# Mutating a minibinder against the protease Prp

The target is the ribosomal processing cysteine protease Prp from a Bacillota bacterium.

Target sequence: MTMIRIELYRTLHGEIKGFLVKGHAGMAEKGRDIVCAAVSVLTQTVVLGLTQYLGLQPEVKRKKGYLSCLLTQQEHREEVRAIFETMALGLKDIVGQYPDFVQMEEHRR

Starting minibinder sequence: MSIFKEMFKTNVKTLKKNVKPKNRKKIKEIAKSPKAKAIIAKADSGDSKGKIAAIKFMMKVVKEVLKAEKNS

Co-folded model of the target and the binder:
């Protein structure tokens, strides 16, 4: 059974600059498919917001069960903060409701 | 192109595919609601506040779907 793992990357000043999600081993269990879908929808929506709404070019890596997104250049726009923090609140809520399927760690550097 | 309409449609399809059948009707009703249509139309018209609202609304939809699944 594969736990969905979320890594949230913050600057030393507390601003989110990226995330990584890696997850299920391709095995469906009751209740896990919707959690995977929810995490995917939240994180993909952020990538779309950064790229299509704000015109930014984060480093994005996608493959089955894996998504990472990192702003490699300093970006301090309020819209970036709003998008990322809204995602983080949604992900924290998912972790709180489904701790057996999802874990999240925050990293500063 | 209607970027936010297509995003919403794709995300709704993903959520519906992964919920219990009894919750699919609720997701469809949320997706067809006047509120959802107005938010998506404003975002696709190029309004910046509308684009942020559409992103936030999509995240709220995810929260509602998970609540329905947990309660059923």
């Amino acid at each position: 059974m594969t736990m969905i793992r979320i890594e949230l990357y913050r600057t030393l000043h507390g601003e989110i600059k990226g995330f990584l999600v890696k997850g299920h081993a391709g095995m469906a269990e009751k209740g896990r498919d919707i959690v995977c879908a929810a995490v995917s929808v939240l994180t993909q929506t952020v990538v779309l917001g950064l790229t299509q709404y704000l015109g930014l070019q984060p480093e994005v890596k996608r493959k089955k069960g894996y998504l990472s997104c990192l702003l490699t250049q300093q970006e301090h726009r309020e819209e970036v903060r709003a998008i990322f923090e809204t995602m983080a609140l949604g992900l924290k809520d998912i972790v709180g409701q489904y701790p057996d399927f999802v874990q999240m760690e925050e990293h500063r550097r | 192109m209607s970027i936010f309409k297509e995003m919403f449609k794709t995300n709704v399809k993903t959520l519906k595919k992964n919920v219990k059948p009894k919750n699919r009707k609720k997701i469809k009703e949320i997706a067809k609601s006047p509120k959802a249509k107005a938010i998506i139309a404003k975002a696709d018209s190029g309004d910046s506040k509308g684009k942020i609202a559409a992103i936030k609304f999509m995240m709220k939809v995810v929260k509602e779907v998970l609540k329905a699944e947990k309660n059923s």

All structures and binding effects described here are computed predictions, not laboratory measurements.

1. The first mutant combines p.Lys56Arg and p.Glu69Thr in the binder's fourth helix, and it is a far poorer predicted binder than the starting design. Originally, Lys56 only grazes the target's Thr86, and Glu69 only grazes its Ile34. The mutant cannot be placed reliably on Prp, a result that such marginal contacts do not explain. The starting design stays.

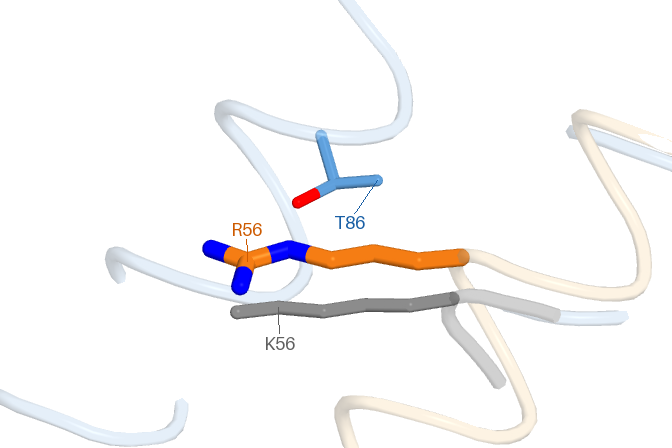
The binder's p.Lys56Arg beside target Thr86, with the old side chain in gray, the new one in orange and the target in blue. These views use one predicted model apiece and draw its polar contacts as dashes; the discussion ignores those that don't recur across predictions.

2. Pairing p.Ser48Pro with p.Met59Val, both in helix 4, leaves predicted affinity about the same. Proline, like serine, hardly reaches the target's Tyr53. The shorter Val59 keeps methionine's contacts with target Leu42 and Thr86 but loses Met87. Elsewhere, binder Met7 and Lys63 gain contacts with target Thr45 and Asp93, respectively, while binder Phe4 leaves target Leu48. These shifts may cancel out, and neither mutation is kept.

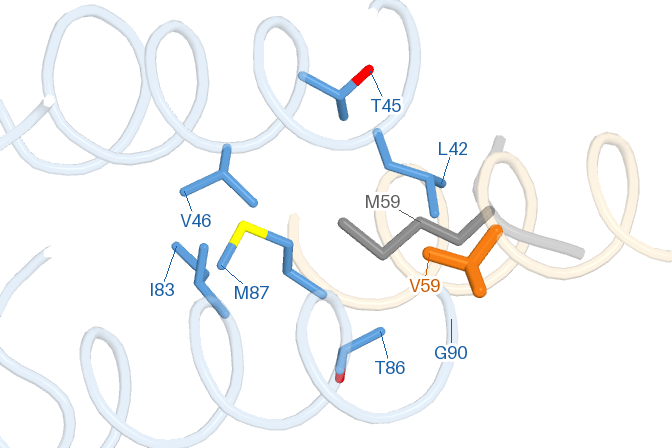
The p.Met59Val site, with target residues including Leu42, Thr86 and Met87.

3. The calculation strongly disfavors p.Lys56Thr with p.Val62Arg. In the starting design, Val62 of helix 4 rests against a nonpolar patch formed by the target's Ala38, Val41 and Leu42. The mutant has no dependable binding arrangement. A long, charged arginine probably suits that patch poorly, although the change at binder position 56 may contribute.

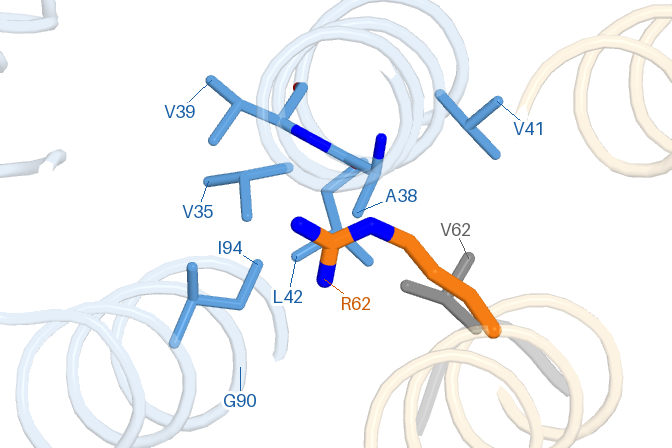
The p.Val62Arg mutation overlaid on the earlier design's pose, near target Ala38, Val41 and Leu42.

4. Together, p.Leu15Phe and p.Ile55Glu are expected to reduce affinity sharply. Leu15 in helix 1 normally touches target Val41, while Ile55 in helix 4 lies against target Thr45, Tyr53 and Ile83. How the mutant would bind is unclear. Burying a charge in place of isoleucine is a likely cost, and the larger phenylalanine could add crowding.

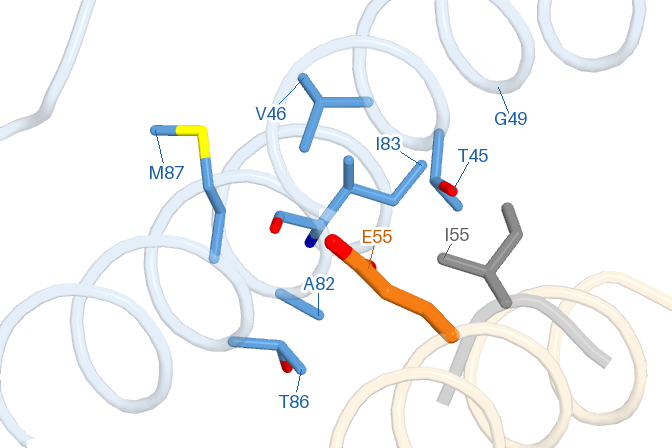
A view of p.Ile55Glu among target residues including Thr45, Gly49 and Ile83.

5. With p.Ile40Phe and p.Ser48Lys, the design becomes a far better predicted binder. Lys48 leans on the target's Tyr53, which serine scarcely reached, plausibly because lysine's long carbon chain can lie along an aromatic ring. Binder Met58 trades target Val41 for Leu48, and binder Met59 gains target Thr45. Position 40 in helix 3 makes no lasting contact with Prp before or after, but it could affect the binder's own packing. Both mutations pass into the best design so far.

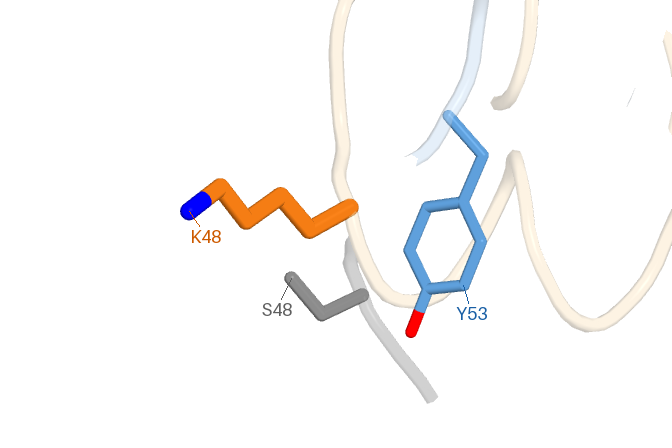
The binder's p.Ser48Lys next to target Tyr53.

6. Adding p.Lys32Glu and p.Ile52Leu is expected to enhance affinity. Position 32 in helix 2 has no stable contact with Prp in either form, and position 52 in helix 4 meets target Tyr53 as either isoleucine or leucine. Leucine's different branching may fit better, but the contacts do not account for the gain. Both mutations are carried forward.

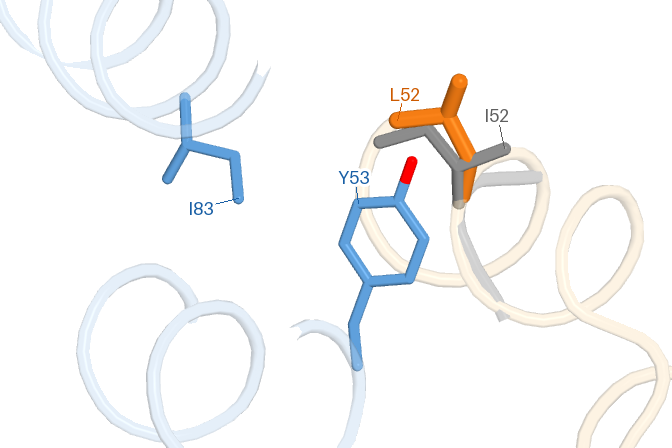
The p.Ile52Leu site with target Tyr53 and Ile83.

7. The helix 1 pair p.Ile3Ala and p.Asn11Asp gives a poorer predicted binder than the best design so far. Ala3 still touches target Gln52, and Asp11 still touches target Val41, but the hydrogen bond from Asn11 to target Thr45 disappears. Aspartate lacks asparagine's amide donor and brings a charge to a largely nonpolar surface, which may explain the decline.

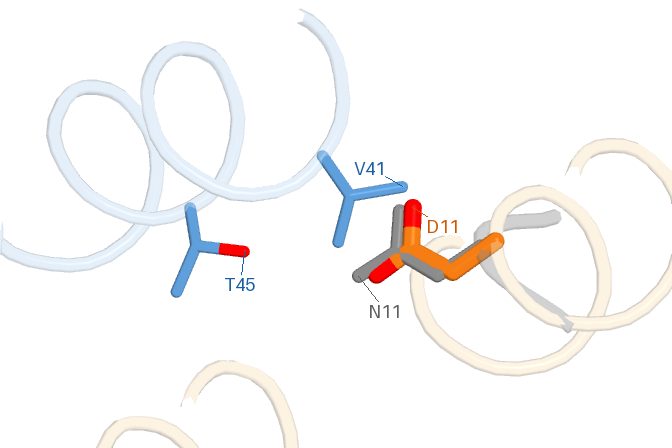
A close-up of p.Asn11Asp with target Val41 and Thr45.

8. The mutant carrying p.Thr14Trp and p.Val62Tyr is heavily disfavored by the calculation. Thr14 in helix 1 had rested on target Ala37, and Val62 on target Ala38, Val41 and Leu42. No convincing complex emerges with the two aromatic replacements. Either ring could be too bulky where the binder approaches this target helix so closely.

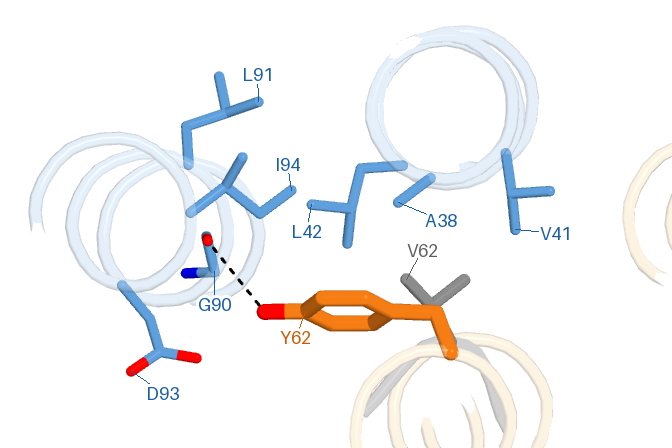
The p.Val62Tyr site, with target residues including Ala38, Val41, Leu42 and Ile94.

9. Predicted affinity is essentially unchanged by p.Leu52Tyr with p.Met59Ile. Tyr52 maintains the contact with target Tyr53, and Ile59 holds target Leu42 and Thr86 while giving up Thr45. Nearby, binder Ile55 shifts from target Tyr53 to Leu48, and binder Met58 and Val62 lose target Leu48 and Leu42, respectively. Helix 4 seems to tolerate some hydrophobic repacking, but the mutant is not adopted.

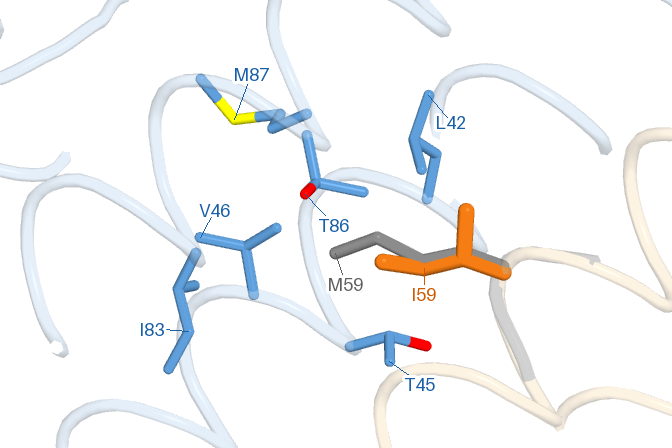
A view of p.Met59Ile near target Leu42, Thr45 and Thr86.

10. A large reduction in affinity is expected from p.Asn11Tyr with p.Lys51Arg. In the best design so far, Asn11 hydrogen bonds to target Thr45, while Lys51 in helix 4 bonds to the backbone of target Gln52 and touches its neighbor Tyr53. The mutant's position on Prp is uncertain. Since arginine preserves lysine's charge, the bulky tyrosine is the likelier cause, though the pair does not isolate it.

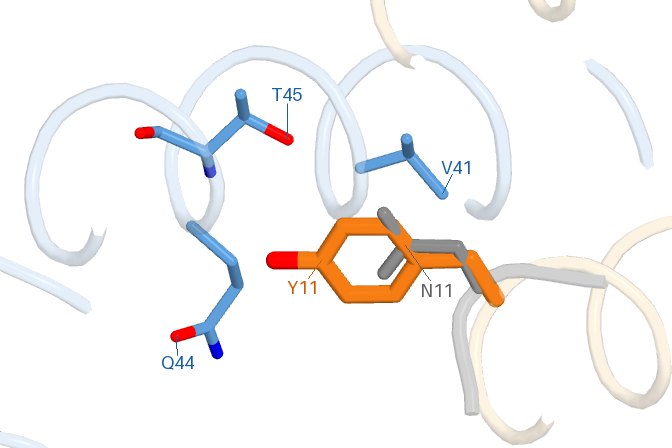
The binder's p.Asn11Tyr beside target Val41, Gln44 and Thr45.

11. Combining p.Met58Thr and p.Val62Met yields a much poorer predicted binder. In helix 4, the shorter Thr58 keeps target Thr45 but no longer reaches Leu48. Met62 touches the same target residues as valine did: Ala38, Val41 and Leu42. Keeping the same neighbors does not guarantee a comfortable fit, so crowding at 62, reduced hydrophobic cover at 58, or both could be responsible.

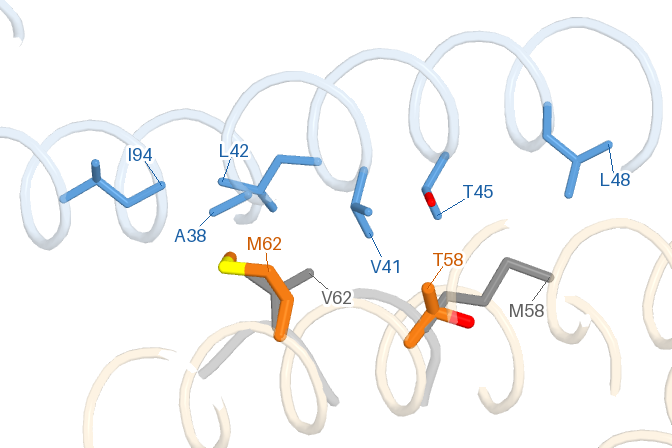
The p.Val62Met and p.Met58Thr sites with target Ala38, Val41, Leu42, Thr45 and Leu48.

12. The calculation favors p.Lys51Glu with p.Lys56Phe. Where Lys56 had no persistent contact, Phe56 settles against the target's Ala82, Ile83 and Thr86. Glu51 stays on target Tyr53 but loses the backbone hydrogen bond to Gln52. Binder Lys48 now bonds to the backbone of target Tyr53, binder Phe4 reaches that same tyrosine, and binder Ile3 gains target Leu48 as Met58 loses it. Covering a mostly nonpolar patch with phenylalanine is a plausible source of the gain, though the credit cannot be divided. Both mutations join the best design so far.

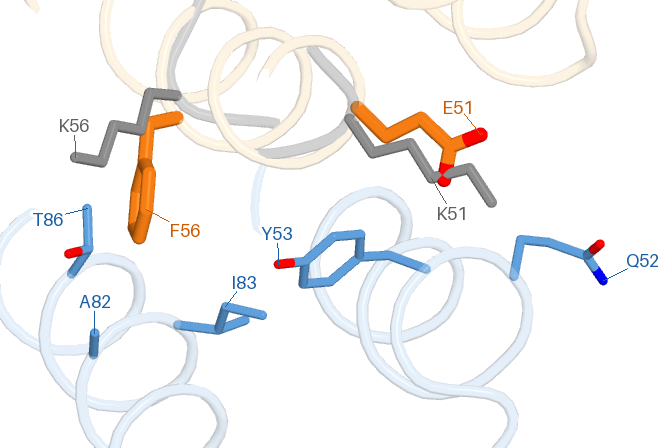
The p.Lys51Glu and p.Lys56Phe sites with target Gln52, Tyr53, Ala82, Ile83 and Thr86.

13. Introducing p.Asn18Ser and p.Val62Ala makes little difference to predicted affinity. Ser18 in helix 1 loses target Ala37 but keeps Asp33 and Ile34, adding a hydrogen bond to the Asp33 backbone. Ala62 retains only target Val41. Binder Leu66 and Glu69 gain target Ile34, and binder Lys70 gains target Tyr98, perhaps offsetting the loss of Asn11's bond to target Thr45 and Met59's contact with target Met87. Position 62 appears to accept shrinking more readily than growth. Neither mutation is retained.

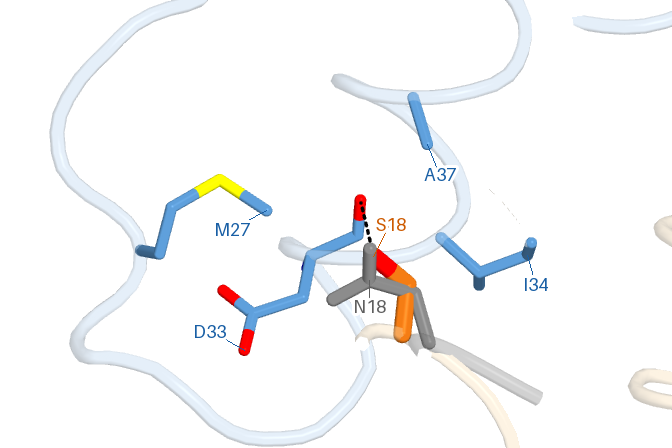
A close-up of p.Asn18Ser with target Met27, Asp33, Ile34 and Ala37.

14. The pair p.Val19Phe and p.Met59Val is expected to reduce affinity greatly. Phe19, in the loop after helix 1, touches target Ile34 just as valine did. Val59 keeps target Leu42 and Thr86 but loses Thr45 and Met87. Because Val59 was tolerated in mutant 2, suspicion falls on the larger loop residue, although methionine may matter more in the present design.

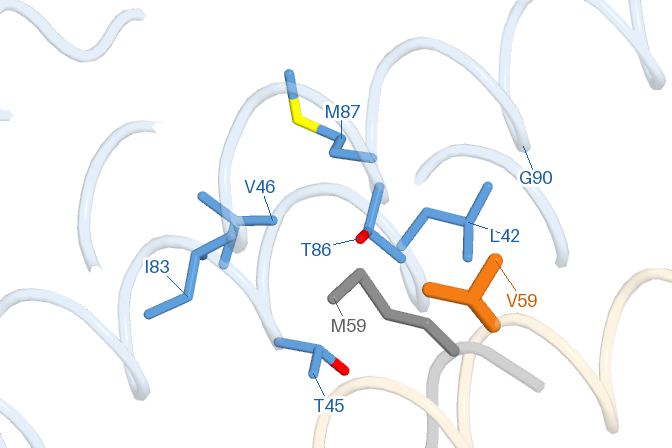
The binder's p.Met59Val amid target Leu42, Thr45, Thr86 and Met87.

15. With p.Phe4Val and p.Ile55Lys, the mutant is a far poorer predicted binder. Phe4 in helix 1 had covered target Leu48, Gln52 and Tyr53, while Ile55 sat against target Gly49 and Tyr53. No trustworthy bound structure is found. As in mutant 4, a charge at binder position 55 is probably costly to bury, and removing the aromatic ring may compound the problem.

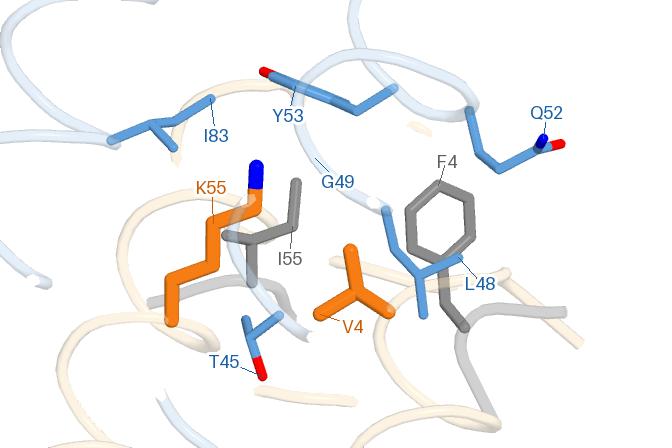
The p.Ile55Lys and p.Phe4Val sites with target Leu48, Gly49, Gln52 and Tyr53.

16. The calculation is roughly indifferent to p.Ile3Ala with p.Lys70Leu. Ala3 keeps target Gln52 but loses Leu48. Leu70, near the end of helix 4, keeps target Gln97 and adds Tyr98, while binder Ile55 gains target Ile83. Tolerance of Ala3 here suggests that Asp11 was the main liability in mutant 7. The best design so far is unchanged.

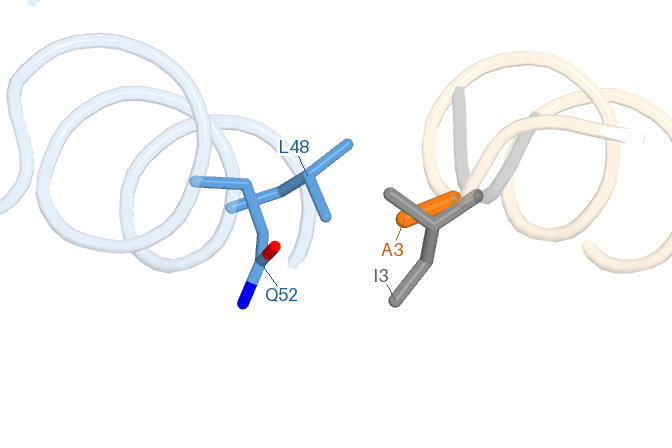
A view of p.Ile3Ala beside target Leu48 and Gln52.

17. The combination of p.Phe56Trp and p.Glu69Pro is strongly disfavored by the calculation. Phe56 had fitted against target Ala82, Ile83 and Thr86, whereas Glu69 merely brushed target Ile34 and Tyr98. The mutant has no well-defined placement on Prp. Tryptophan may be too large for its patch, and proline, lacking a backbone amide hydrogen, may disrupt the end of helix 4.

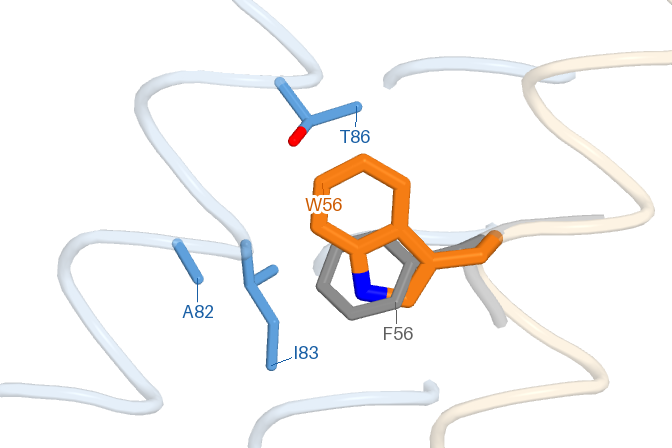
The p.Phe56Trp site with target Ala82, Ile83 and Thr86.

The best design overall is mutant 12, a far better predicted binder than the starting design, with a confidently modelled interface. It carries p.Lys32Glu, p.Ile40Phe, p.Ser48Lys, p.Lys51Glu, p.Ile52Leu and p.Lys56Phe.

Final sequence: MSIFKEMFKTNVKTLKKNVKPKNRKKIKEIAESPKAKAIFAKADSGDKKGELAAIFFMMKVVKEVLKAEKNS

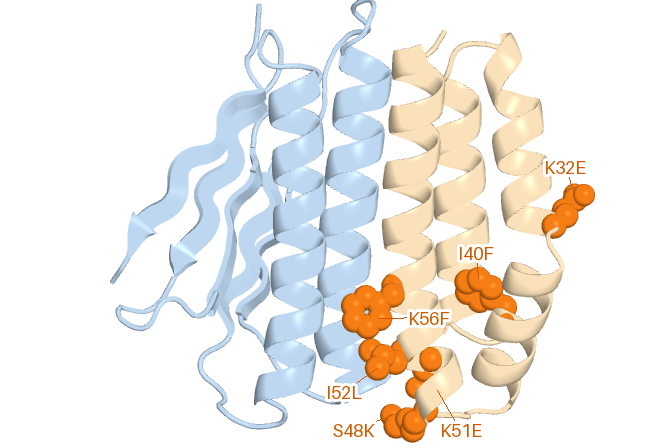
The final complex, with Prp in pale blue, the binder in pale orange and side chains that differ from the start as orange spheres.

For Prp, the predictions favor a mostly hydrophobic binding face built from helices 1 and 4. Around the target's Tyr53, they favor side chains with enough carbon surface to pack against it: binder Phe4, Lys48, Leu52 and Ile55, with Glu51 alongside. Phenylalanine at binder position 56 covers target Ala82, Ile83 and Thr86. Binder Met59 spans target Leu42, Thr45, Thr86 and Met87, though shorter hydrophobic residues are sometimes tolerated there, and binder Met58 also rests on Thr45.

Along the target helix from Ile34 to Thr45, the predictions favor compact binder residues: an asparagine able to hydrogen bond at 11, threonine at 14, valine at 19, and valine or alanine at 62. Binder positions 3, 18 and 70 appear more permissive. Glu32 and Phe40 accompany predicted gains without steady contact with Prp, so their roles remain unresolved.

The disfavored designs suggest avoiding charge at binder positions 11 and 55, extra bulk at 11, 14, 19 and 62, tryptophan at 56 and proline late in helix 4. Each of these changes came paired with another mutation, so the best-supported advice comes from the patterns that recur: keep Asn11, keep position 55 nonpolar and keep position 62 small.